# Substitutions in a nanobody against an ArsR family regulator

The target is an ArsR family transcriptional regulator from a Candidatus Bathyarchaeota archaeon.

Target sequence, possibly one domain of the protein: MNKLQEEDVLISIEDILSSRGRVRILKLLLEQEELNISAIMHKCALNYSAVVYHLGKLVEAGLVKEKRFGKIRIFKIDKNNPVNILLSRVFESLNRIDSSEYKVNDRY

Starting nanobody, numbered sequentially along the chain: QVQLVESGGGLVQPGGRLRLSCAASGFTSDSYLMQWYRQSPGTERELVAAIFQSVDFIDYGDSVKGRFTISRDNAKTTVYLEMNSLKPEDTATYYCSAMEDDAQYWGRGTQVTVSS

The predicted pose of the binder on its target:
């Protein structure tokens, strides 16, 4: 792995993680693998422009791919992208922490 | 700041065609979404078309699909809307819009009137 790939991932991940709406979409797609725009709008409570913008950013970053079946547009996680593998593990670990009743505020 | 200036609106007969242009400036990256919306008096703004700058990512509103074509000229930072087979129902103020870094920007709009 050369330095350019590592720097591109770090720069790209800062941009990807800089928006709450974009992180919500990415987390949702990591959990459900593929969704259409309508489902993303509903599940994330975002309007069309926001969803399309964030999906464009995720496609540009190589984290999400678009699939088309006639009029139907499906957006799918690229499971072979190592950033998605790492992020999936992070979100899975955070879910275990949240479900364990162990939280800093709960101890006091 | 991002600035958007629409042009190309006017009066046209049903079945006619028009080409709208949106000249854009002030983006800080190549990673932005350009859109056309329209609004008739007494209605909400309606998406017409969208195009993402850096990847091949285009969408259309259902009522214009097959009749309108969105395109861009990257060298000039300009987005176009080719409107064909125009109907009286297409009469509206057409707005260019852009989204970059979670901010949405709007042009002043250009009037399109389709009248027999």
């Amino acid at each position: 792995m050369n330095k350019l790939q590592e720097e591109d991932v770090l720069i790209s991940i800062e941009d990807i993680l800089s928006s709450r709406g974009r992180v919500r979409i990415l987390k949702l797609l990591l959990e459900q693998e593929e969704l259409n725009i309508s489902a993303i709008m509903h599940k994330c409570a975002l309007n069309y422009s926001a969803v399309v913008y964030h999906l464009g950013k995720l496609v540009e970053a190589g984290l999400v791919k678009e699939k088309r079946f006639g009029k139907i547009r499906i957006f799918k996680i690229d499971k072979n992208n190592p950033v998605n593998i790492l992020l999936s593990r992070v979100f899975e670990s955070l879910n275990r922490i949240d479900s364990s009743e162990y939280k800093v505020n709960d101890r006091y | 700041q991002v600035q958007l200036v629409e042009s190309g609106g006017g009066l046209v007969q049903p079945g006619g065609r028009l080409r709208l242009s949106c000249a854009a400036s002030g983006f800080t990256s190549d990673s932005y979404l350009m859109q056309w919306y329209r609004q008739s008096p007494g209605t909400e703004r309606e998406l017409v078309a969208a195009i993402f700058q850096s990847v091949d990512f285009i969408d259309y509103g259902d009522s214009v699909k097959g009749r309108f074509t969105i395109s861009r000229d990257n060298a000039k930072t300009t987005v176009y809307l080719e409107m064909n087979s125009l109907k009286p129902e297409d009469t509206a103020t057409y707005y260019c819009s852009a989204m970059e870094d979670d901010a949405q920007y709007w042009g002043r709009g250009t009037q399109v009137t389709v009248s027999s």

All structures and binding effects described here are computed predictions, and none has been measured in an experiment.

## Y32H/D59H

The first mutant pairs Y32H in CDR1 with D59H in CDR2, and the combination is predicted to be helpful.

The binder's D59 forms a salt bridge with target R73 and a hydrogen bond with target Y48. Histidine gives up the salt bridge, but it hydrogen-bonds to both residues and rests against them and target V52. A polar ring plausibly suits this mix of polar and greasy surfaces. Next door, the backbone of binder I58 switches its hydrogen bond from target R68 to R73, while binder Q35 loses its bond to target S49.

Binder Y32 only grazes target Y53, and H32 has no lasting contact. That makes position 59 the likelier source of the gain, although the two effects cannot be separated. Both substitutions carry forward into the incumbent, the best design so far.

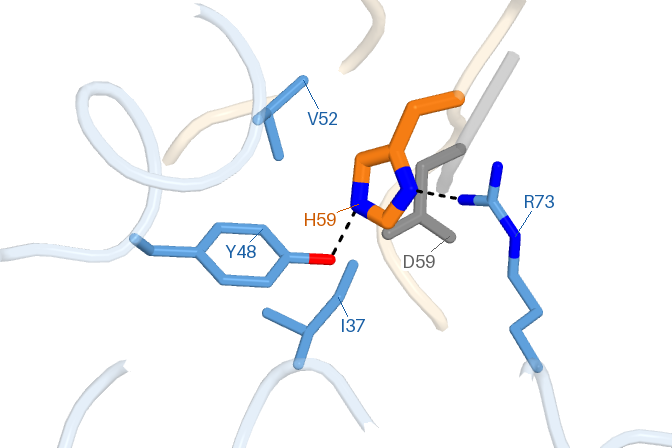
D59H beside target I37, Y48, V52 and R73, with the old side chain in gray, the new one in orange and target residues in blue. Dashes in these pictures mark polar contacts in a single prediction; the text counts only contacts that most of the models share.

## H59K

With lysine at binder position 59, predicted affinity is far lower than the incumbent's. The mutant cannot be placed reliably on the target, so any explanation rests on the old contacts. Lysine removes the ring that lies against target Y48 and V52, and it would bring a positive charge close to target R73. Either could be costly. H59 stays.

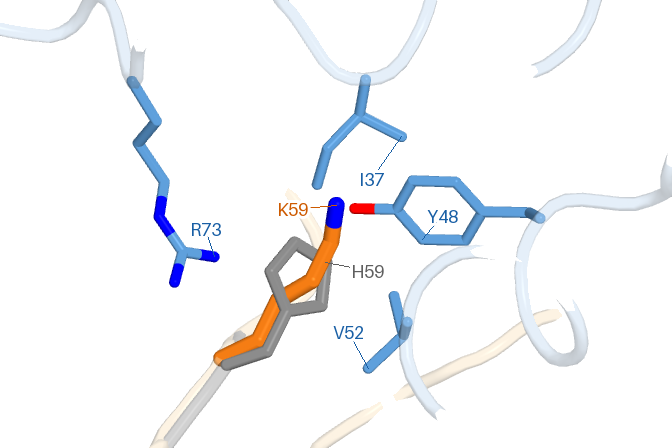
H59K laid onto the earlier design's pose, with target I37, Y48, V52 and R73.

## F57M

Replacing F57 in CDR2 with methionine raises predicted affinity. The phenylalanine covers a largely hydrophobic patch formed by target V52, L55, G56, V59 and F75. Methionine reaches all of these except V59, and binder Q35 regains its hydrogen bond to target S49.

A flexible, nonpolar chain may settle into this patch more comfortably than a rigid ring, even though it touches less of it. F57M joins the incumbent.

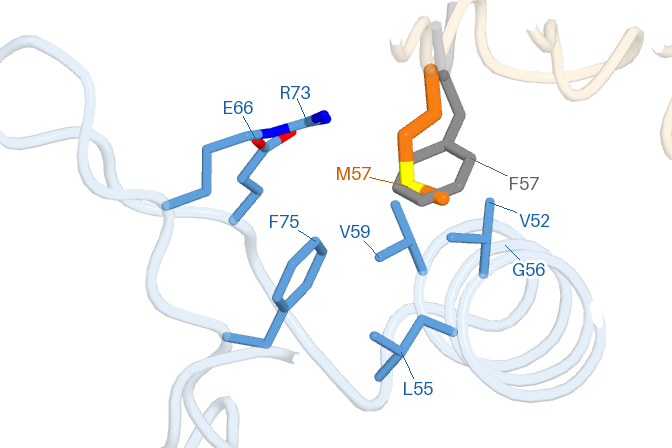
F57M among target V52, L55, G56, V59, E66, R73 and F75.

## F52Y/D102V

This mutant combines F52Y in CDR2 with D102V in CDR3 and is predicted to be very harmful. No dependable binding arrangement emerges.

In the incumbent, binder F52 lies along a target helix, against Y53, G56, K57 and E60. Binder D102 makes a salt bridge with target R22 and a backbone hydrogen bond with target Y53. Valine cannot form that salt bridge, and tyrosine adds a hydroxyl that needs room and a partner. Either could be responsible, and neither is kept.

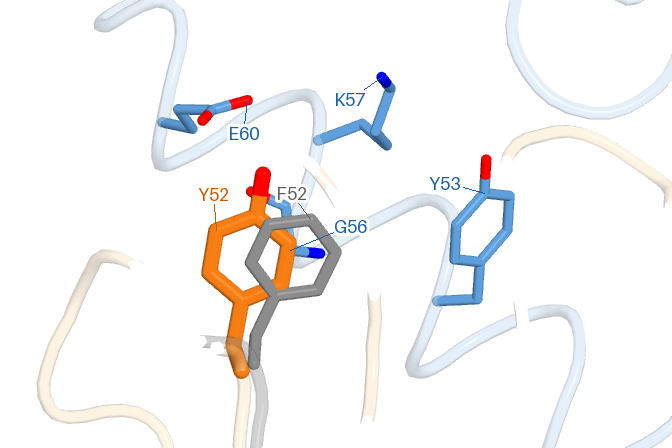
F52Y superimposed on the earlier design's pose, with target Y53, G56, K57 and E60.

## E100R

Reversing a CDR3 charge with E100R lowers predicted affinity. Both glutamate and arginine only brush target Y53, so their own contacts do not explain the drop.

The visible change is at binder D102, which trades its salt bridge to target R22 and its backbone bond to target Y53 for hydrogen bonds to target S19 and H54. Arginine may therefore act indirectly, by changing how the loop sits. The incumbent is unchanged.

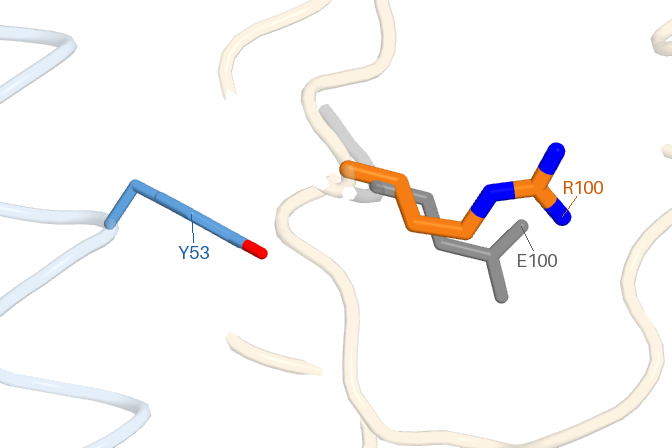
E100R next to target Y53.

## D101P

Proline in place of D101, also in CDR3, is predicted to be strongly harmful. The aspartate has a backbone hydrogen bond with target Y53 and sits near the like charge of target D15, so removing its charge could seem attractive.

The mutant, however, has no convincing placement on the target. Proline restricts the backbone and may distort the loop that presents binder D102. The incumbent keeps D101.

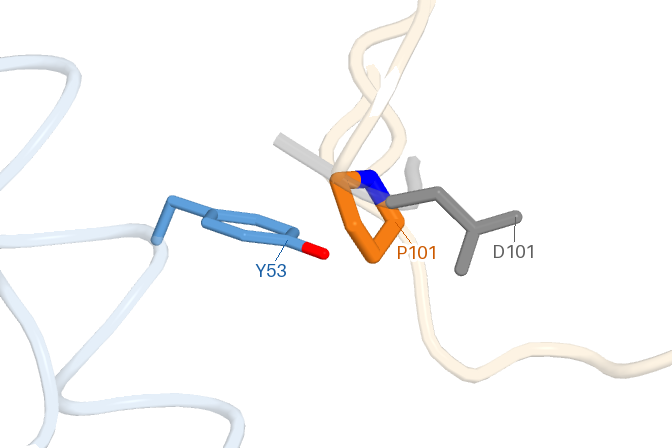
D101P with target Y53.

## F52W/M99Y

Predicted affinity falls steeply when F52W in CDR2 is combined with M99Y in CDR3. Binder F52 and M99 both touch target Y53 in the incumbent, and both replacements are bulkier. Crowding around that tyrosine is a reasonable guess, but the modelled complex is too uncertain to confirm it or to divide the blame. The pair is dropped.

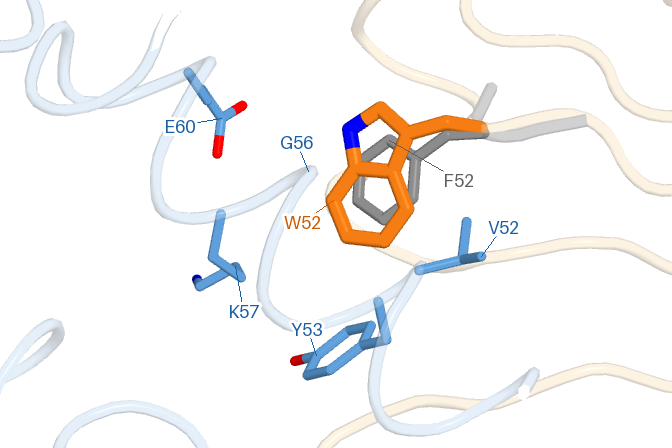
F52W beside target V52, Y53, G56, K57 and E60.

## L33K/I58V

Together, L33K in CDR1 and I58V in CDR2 give a much lower predicted affinity, and the mutant's position on the target is unresolved.

Binder L33 normally nestles against target V52 and Y53, where lysine would have to accommodate a charge on a mostly nonpolar surface. Binder I58 bonds to target R73 through its backbone, which valine could also do. Chemistry points toward L33K as the larger problem, though this mutant does not isolate it. Neither substitution carries forward.

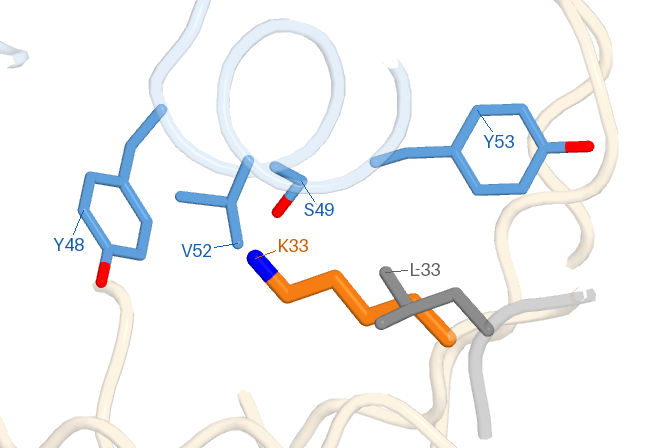
L33K near target Y48, S49, V52 and Y53.

## S31T/F52D

The pairing of S31T in CDR1 with F52D in CDR2 is predicted to be very harmful. It yields no trustworthy complex to inspect.

In the incumbent, binder S31 hydrogen-bonds to target K57 and E60. Threonine keeps a hydroxyl but adds a methyl group. Aspartate at 52 is the more drastic change, removing an aromatic surface and bringing negative charge toward target E60. It is the more obvious suspect, but threonine may contribute too. Both are discarded.

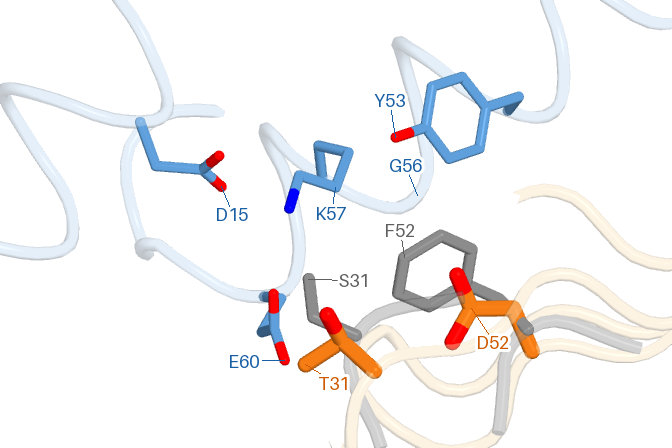
F52D and S31T laid onto the earlier design's pose, with target D15, Y53, G56, K57 and E60.

## E100Y

Tyrosine at CDR3 position 100 is predicted to be helpful. Like the glutamate before it, it makes only glancing contact with target Y53. Nearby, binder M99 gains contact with target A50, and binder D101 loses its backbone hydrogen bond to target Y53, which suggests that bond is dispensable.

The contacts offer no clear explanation. Since arginine does worse than glutamate here, removing the negative charge is not enough on its own, and tyrosine may favor a more suitable loop shape. E100Y becomes part of the incumbent.

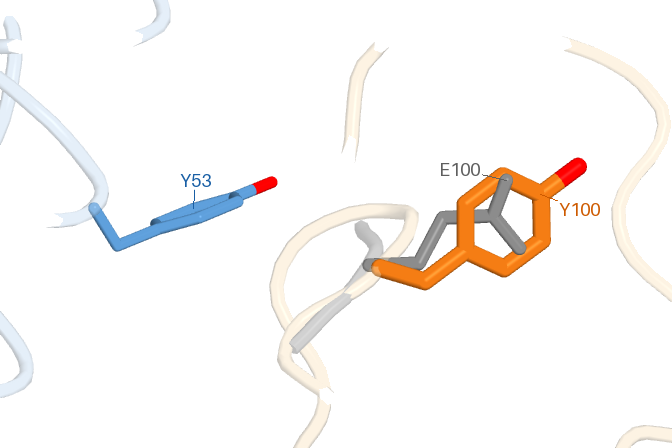
E100Y alongside target Y53.

## M99Y

On its own, M99Y in CDR3 has a lower predicted affinity than the new incumbent. Methionine touches target A50 and Y53, and tyrosine extends that footprint to target S49.

The extra contact comes with losses elsewhere. Binder D102 gives up its salt bridge to target R22 and its backbone bond to target Y53, and binder V55 parts from target V59. The rigid ring may nudge the nanobody out of its preferred seating. M99 is retained.

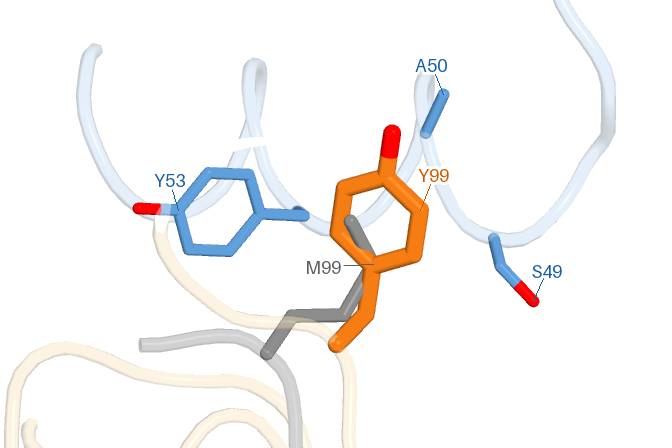
M99Y against target S49, A50 and Y53.

## H32Y/M99Y

Restoring the original CDR1 tyrosine with H32Y, together with M99Y, is predicted to be harmful. Binder Y32 skims target Y53, whereas H32 has no persistent contact, and binder Y99 again meets target S49, A50 and Y53.

The losses at binder D102 and V55 recur, and binder D30 now lies near the like charge of target E60. The reversion does not appear to rescue M99Y, so the incumbent stands.

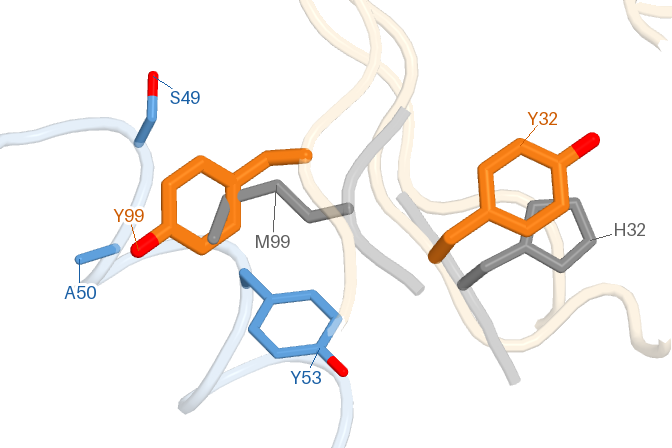
M99Y and H32Y with target S49, A50 and Y53.

## S31N

Predicted affinity drops when asparagine replaces S31 in CDR1. Serine hydrogen-bonds to target K57 and E60, while asparagine merely leans on K57. Farther away, binder M57 shifts contact from target V52 to V59.

Asparagine is a capable hydrogen-bonding residue, but its longer side chain probably puts the polar atoms out of register with these partners. Serine remains.

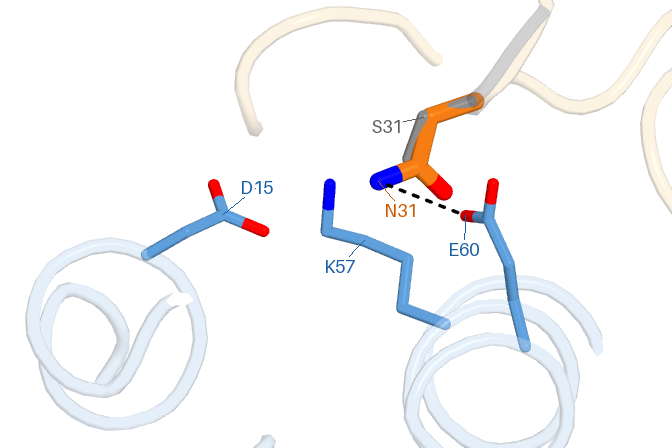
S31N near target D15, K57 and E60.

## D102L

The CDR3 substitution D102L is predicted to be severely harmful. Aspartate provides a salt bridge to target R22 and hydrogen bonding to target Y53. Leucine loses these interactions and only rests against target S19.

The two side chains have a similar branched shape, so the result suggests that this site depends on the carboxylate's charge and polarity. D102 stays in place.

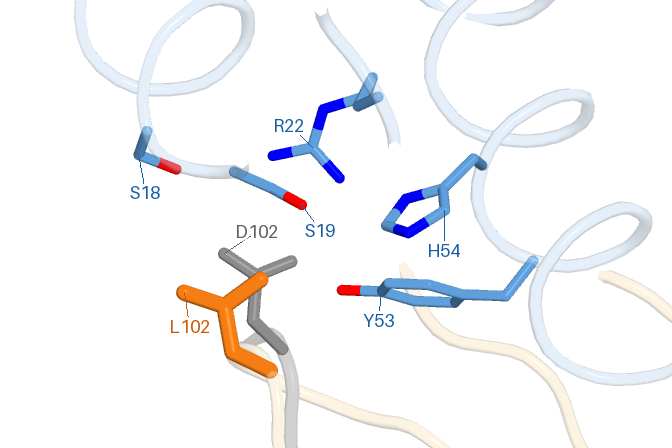
D102L among target S18, S19, R22, Y53 and H54.

## M99F

With phenylalanine at CDR3 position 99, predicted affinity is lower. Like tyrosine, it adds target S49 to methionine's contacts with A50 and Y53. Meanwhile CDR2 loosens, as binder S54, V55 and H59 lose close packing with target E60, V59 and Y48, respectively.

Both aromatic residues fare worse than methionine, so the ring's bulk or rigidity is a likelier cause than tyrosine's hydroxyl. The mutant is set aside.

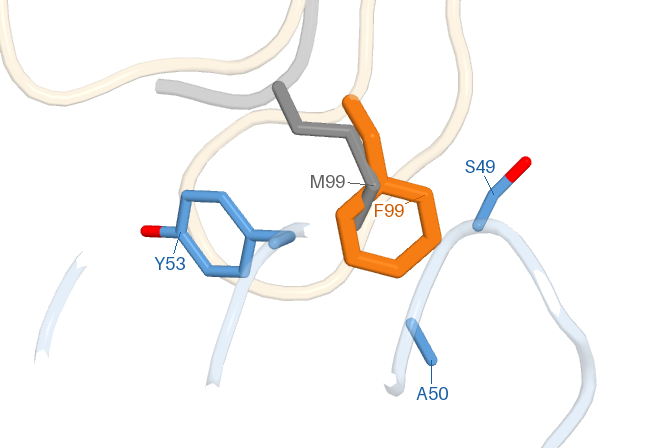
M99F beside target S49, A50 and Y53.

## S54V

Changing S54 in CDR2 to valine sharply lowers predicted affinity. Serine both touches target E60 and hydrogen-bonds to it. Valine keeps the touch but has no hydroxyl to offer.

Covering a carboxylate with a nonpolar group while removing its bonding partner is generally unfavorable, which may explain why such a small change costs so much. The incumbent keeps S54.

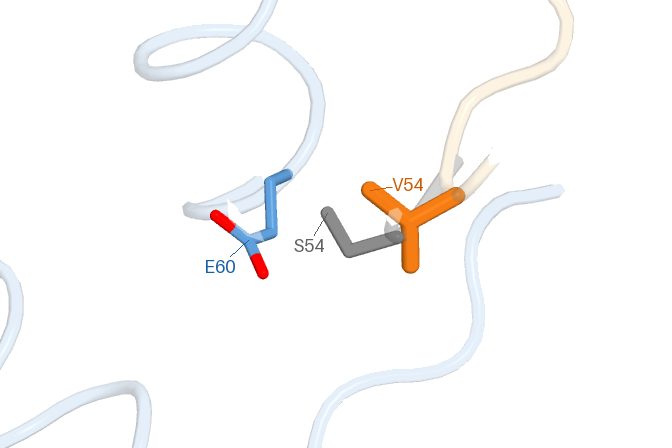
S54V next to target E60.

## F52R

Arginine at CDR2 position 52 is predicted to be highly harmful. It could in principle pair with target E60, but it would also approach the positive charge of target K57 and remove the ring that covers target Y53 and G56.

No reliable complex is obtained, so this reasoning is tentative. Still, this mutant changes F52 alone, which ties the predicted loss to that position. Phenylalanine is kept.

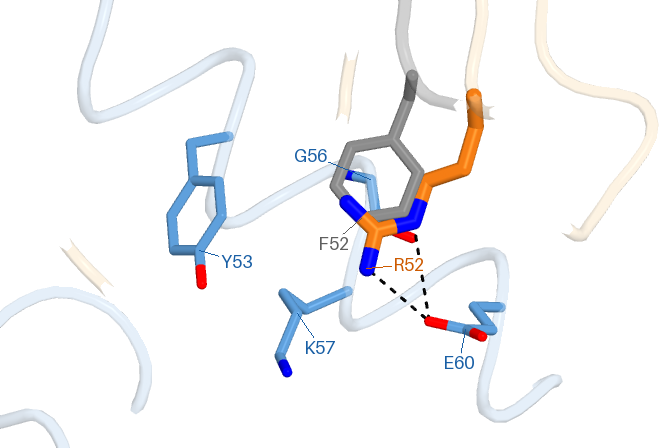
F52R with target Y53, G56, K57 and E60.

## L33F

The CDR1 mutant L33F has a far lower predicted affinity, and its binding geometry is left uncertain. Phenylalanine preserves the hydrophobic character that leucine presents to target V52 and Y53, but it is larger and flatter. The space probably selects for shape as well as greasiness. L33 remains.

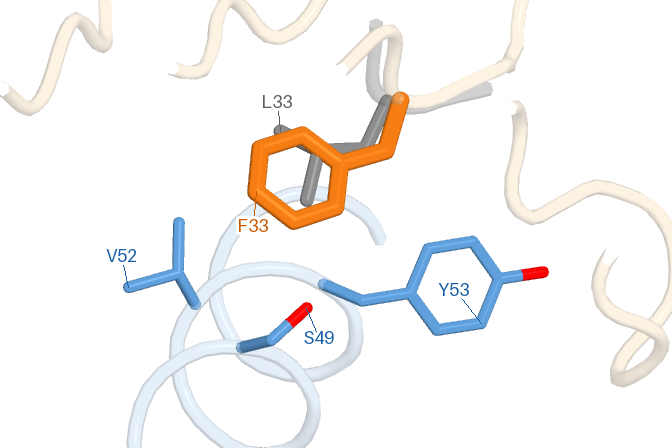
L33F near target S49, V52 and Y53.

## F52S/D102W

Combining F52S in CDR2 with D102W in CDR3 is predicted to be very harmful. The nanobody adopts a different pose, in which binder S52 makes no sustained contact. Binder W102 lies far from aspartate's former role, against target E34, K65, E66, K67, I74, F75 and K76, with a backbone hydrogen bond to K67.

A broad new footprint need not mean a better design. Here it probably reflects the loss of side chains that support the original pose, and neither substitution is adopted.

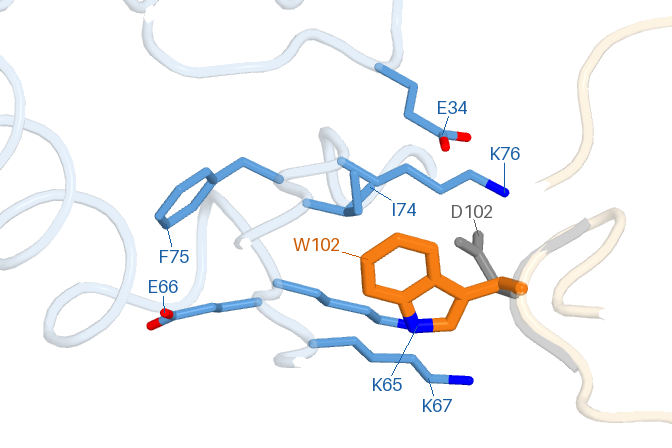
D102W with the old binder laid onto the new pose, showing target E34, K65, E66, K67, I74, F75 and K76.

## Y32H/F57M/D59H/E100Y

The best design overall carries Y32H/F57M/D59H/E100Y. Its predicted affinity is far higher than the starting nanobody's, and its interface is modelled with moderate confidence.

Final sequence: QVQLVESGGGLVQPGGRLRLSCAASGFTSDSHLMQWYRQSPGTERELVAAIFQSVDMIHYGDSVKGRFTISRDNAKTTVYLEMNSLKPEDTATYYCSAMYDDAQYWGRGTQVTVSS

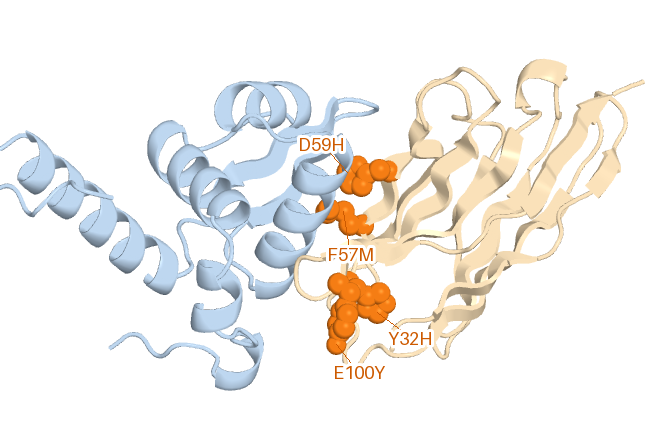
The whole final complex, with the target in pale blue, the binder in pale orange and side chains that differ from the start as orange spheres.

## What this target wants from a binder

The predictions favor closely fitted hydrophobic side chains along the target helix running from Y48 to E60. That means leucine at binder position 33, phenylalanine at 52 and flexible methionines at 57 and 99. Every mutant that replaces F52 fares much worse, although only F52R tests it alone.

Around this core, they favor specific polar partners. Small serines at binder positions 31 and 54 serve target E60, with S31 also reaching K57, and aspartate at 102 pairs with target R22. Histidine at 59, which arrives together with H32, suits target Y48 and R73. Tyrosine is preferred at 100 despite little direct contact. Binder Q35 and Y37 hydrogen-bond to target S49, but their importance is untested.

The predictions argue against phenylalanine or tyrosine at 99, a larger ring at 33, positive charge at 52, 59 or 100, asparagine at 31 and proline at 101. They also strongly disfavor trading the polar groups at 54 and 102 for hydrophobic ones.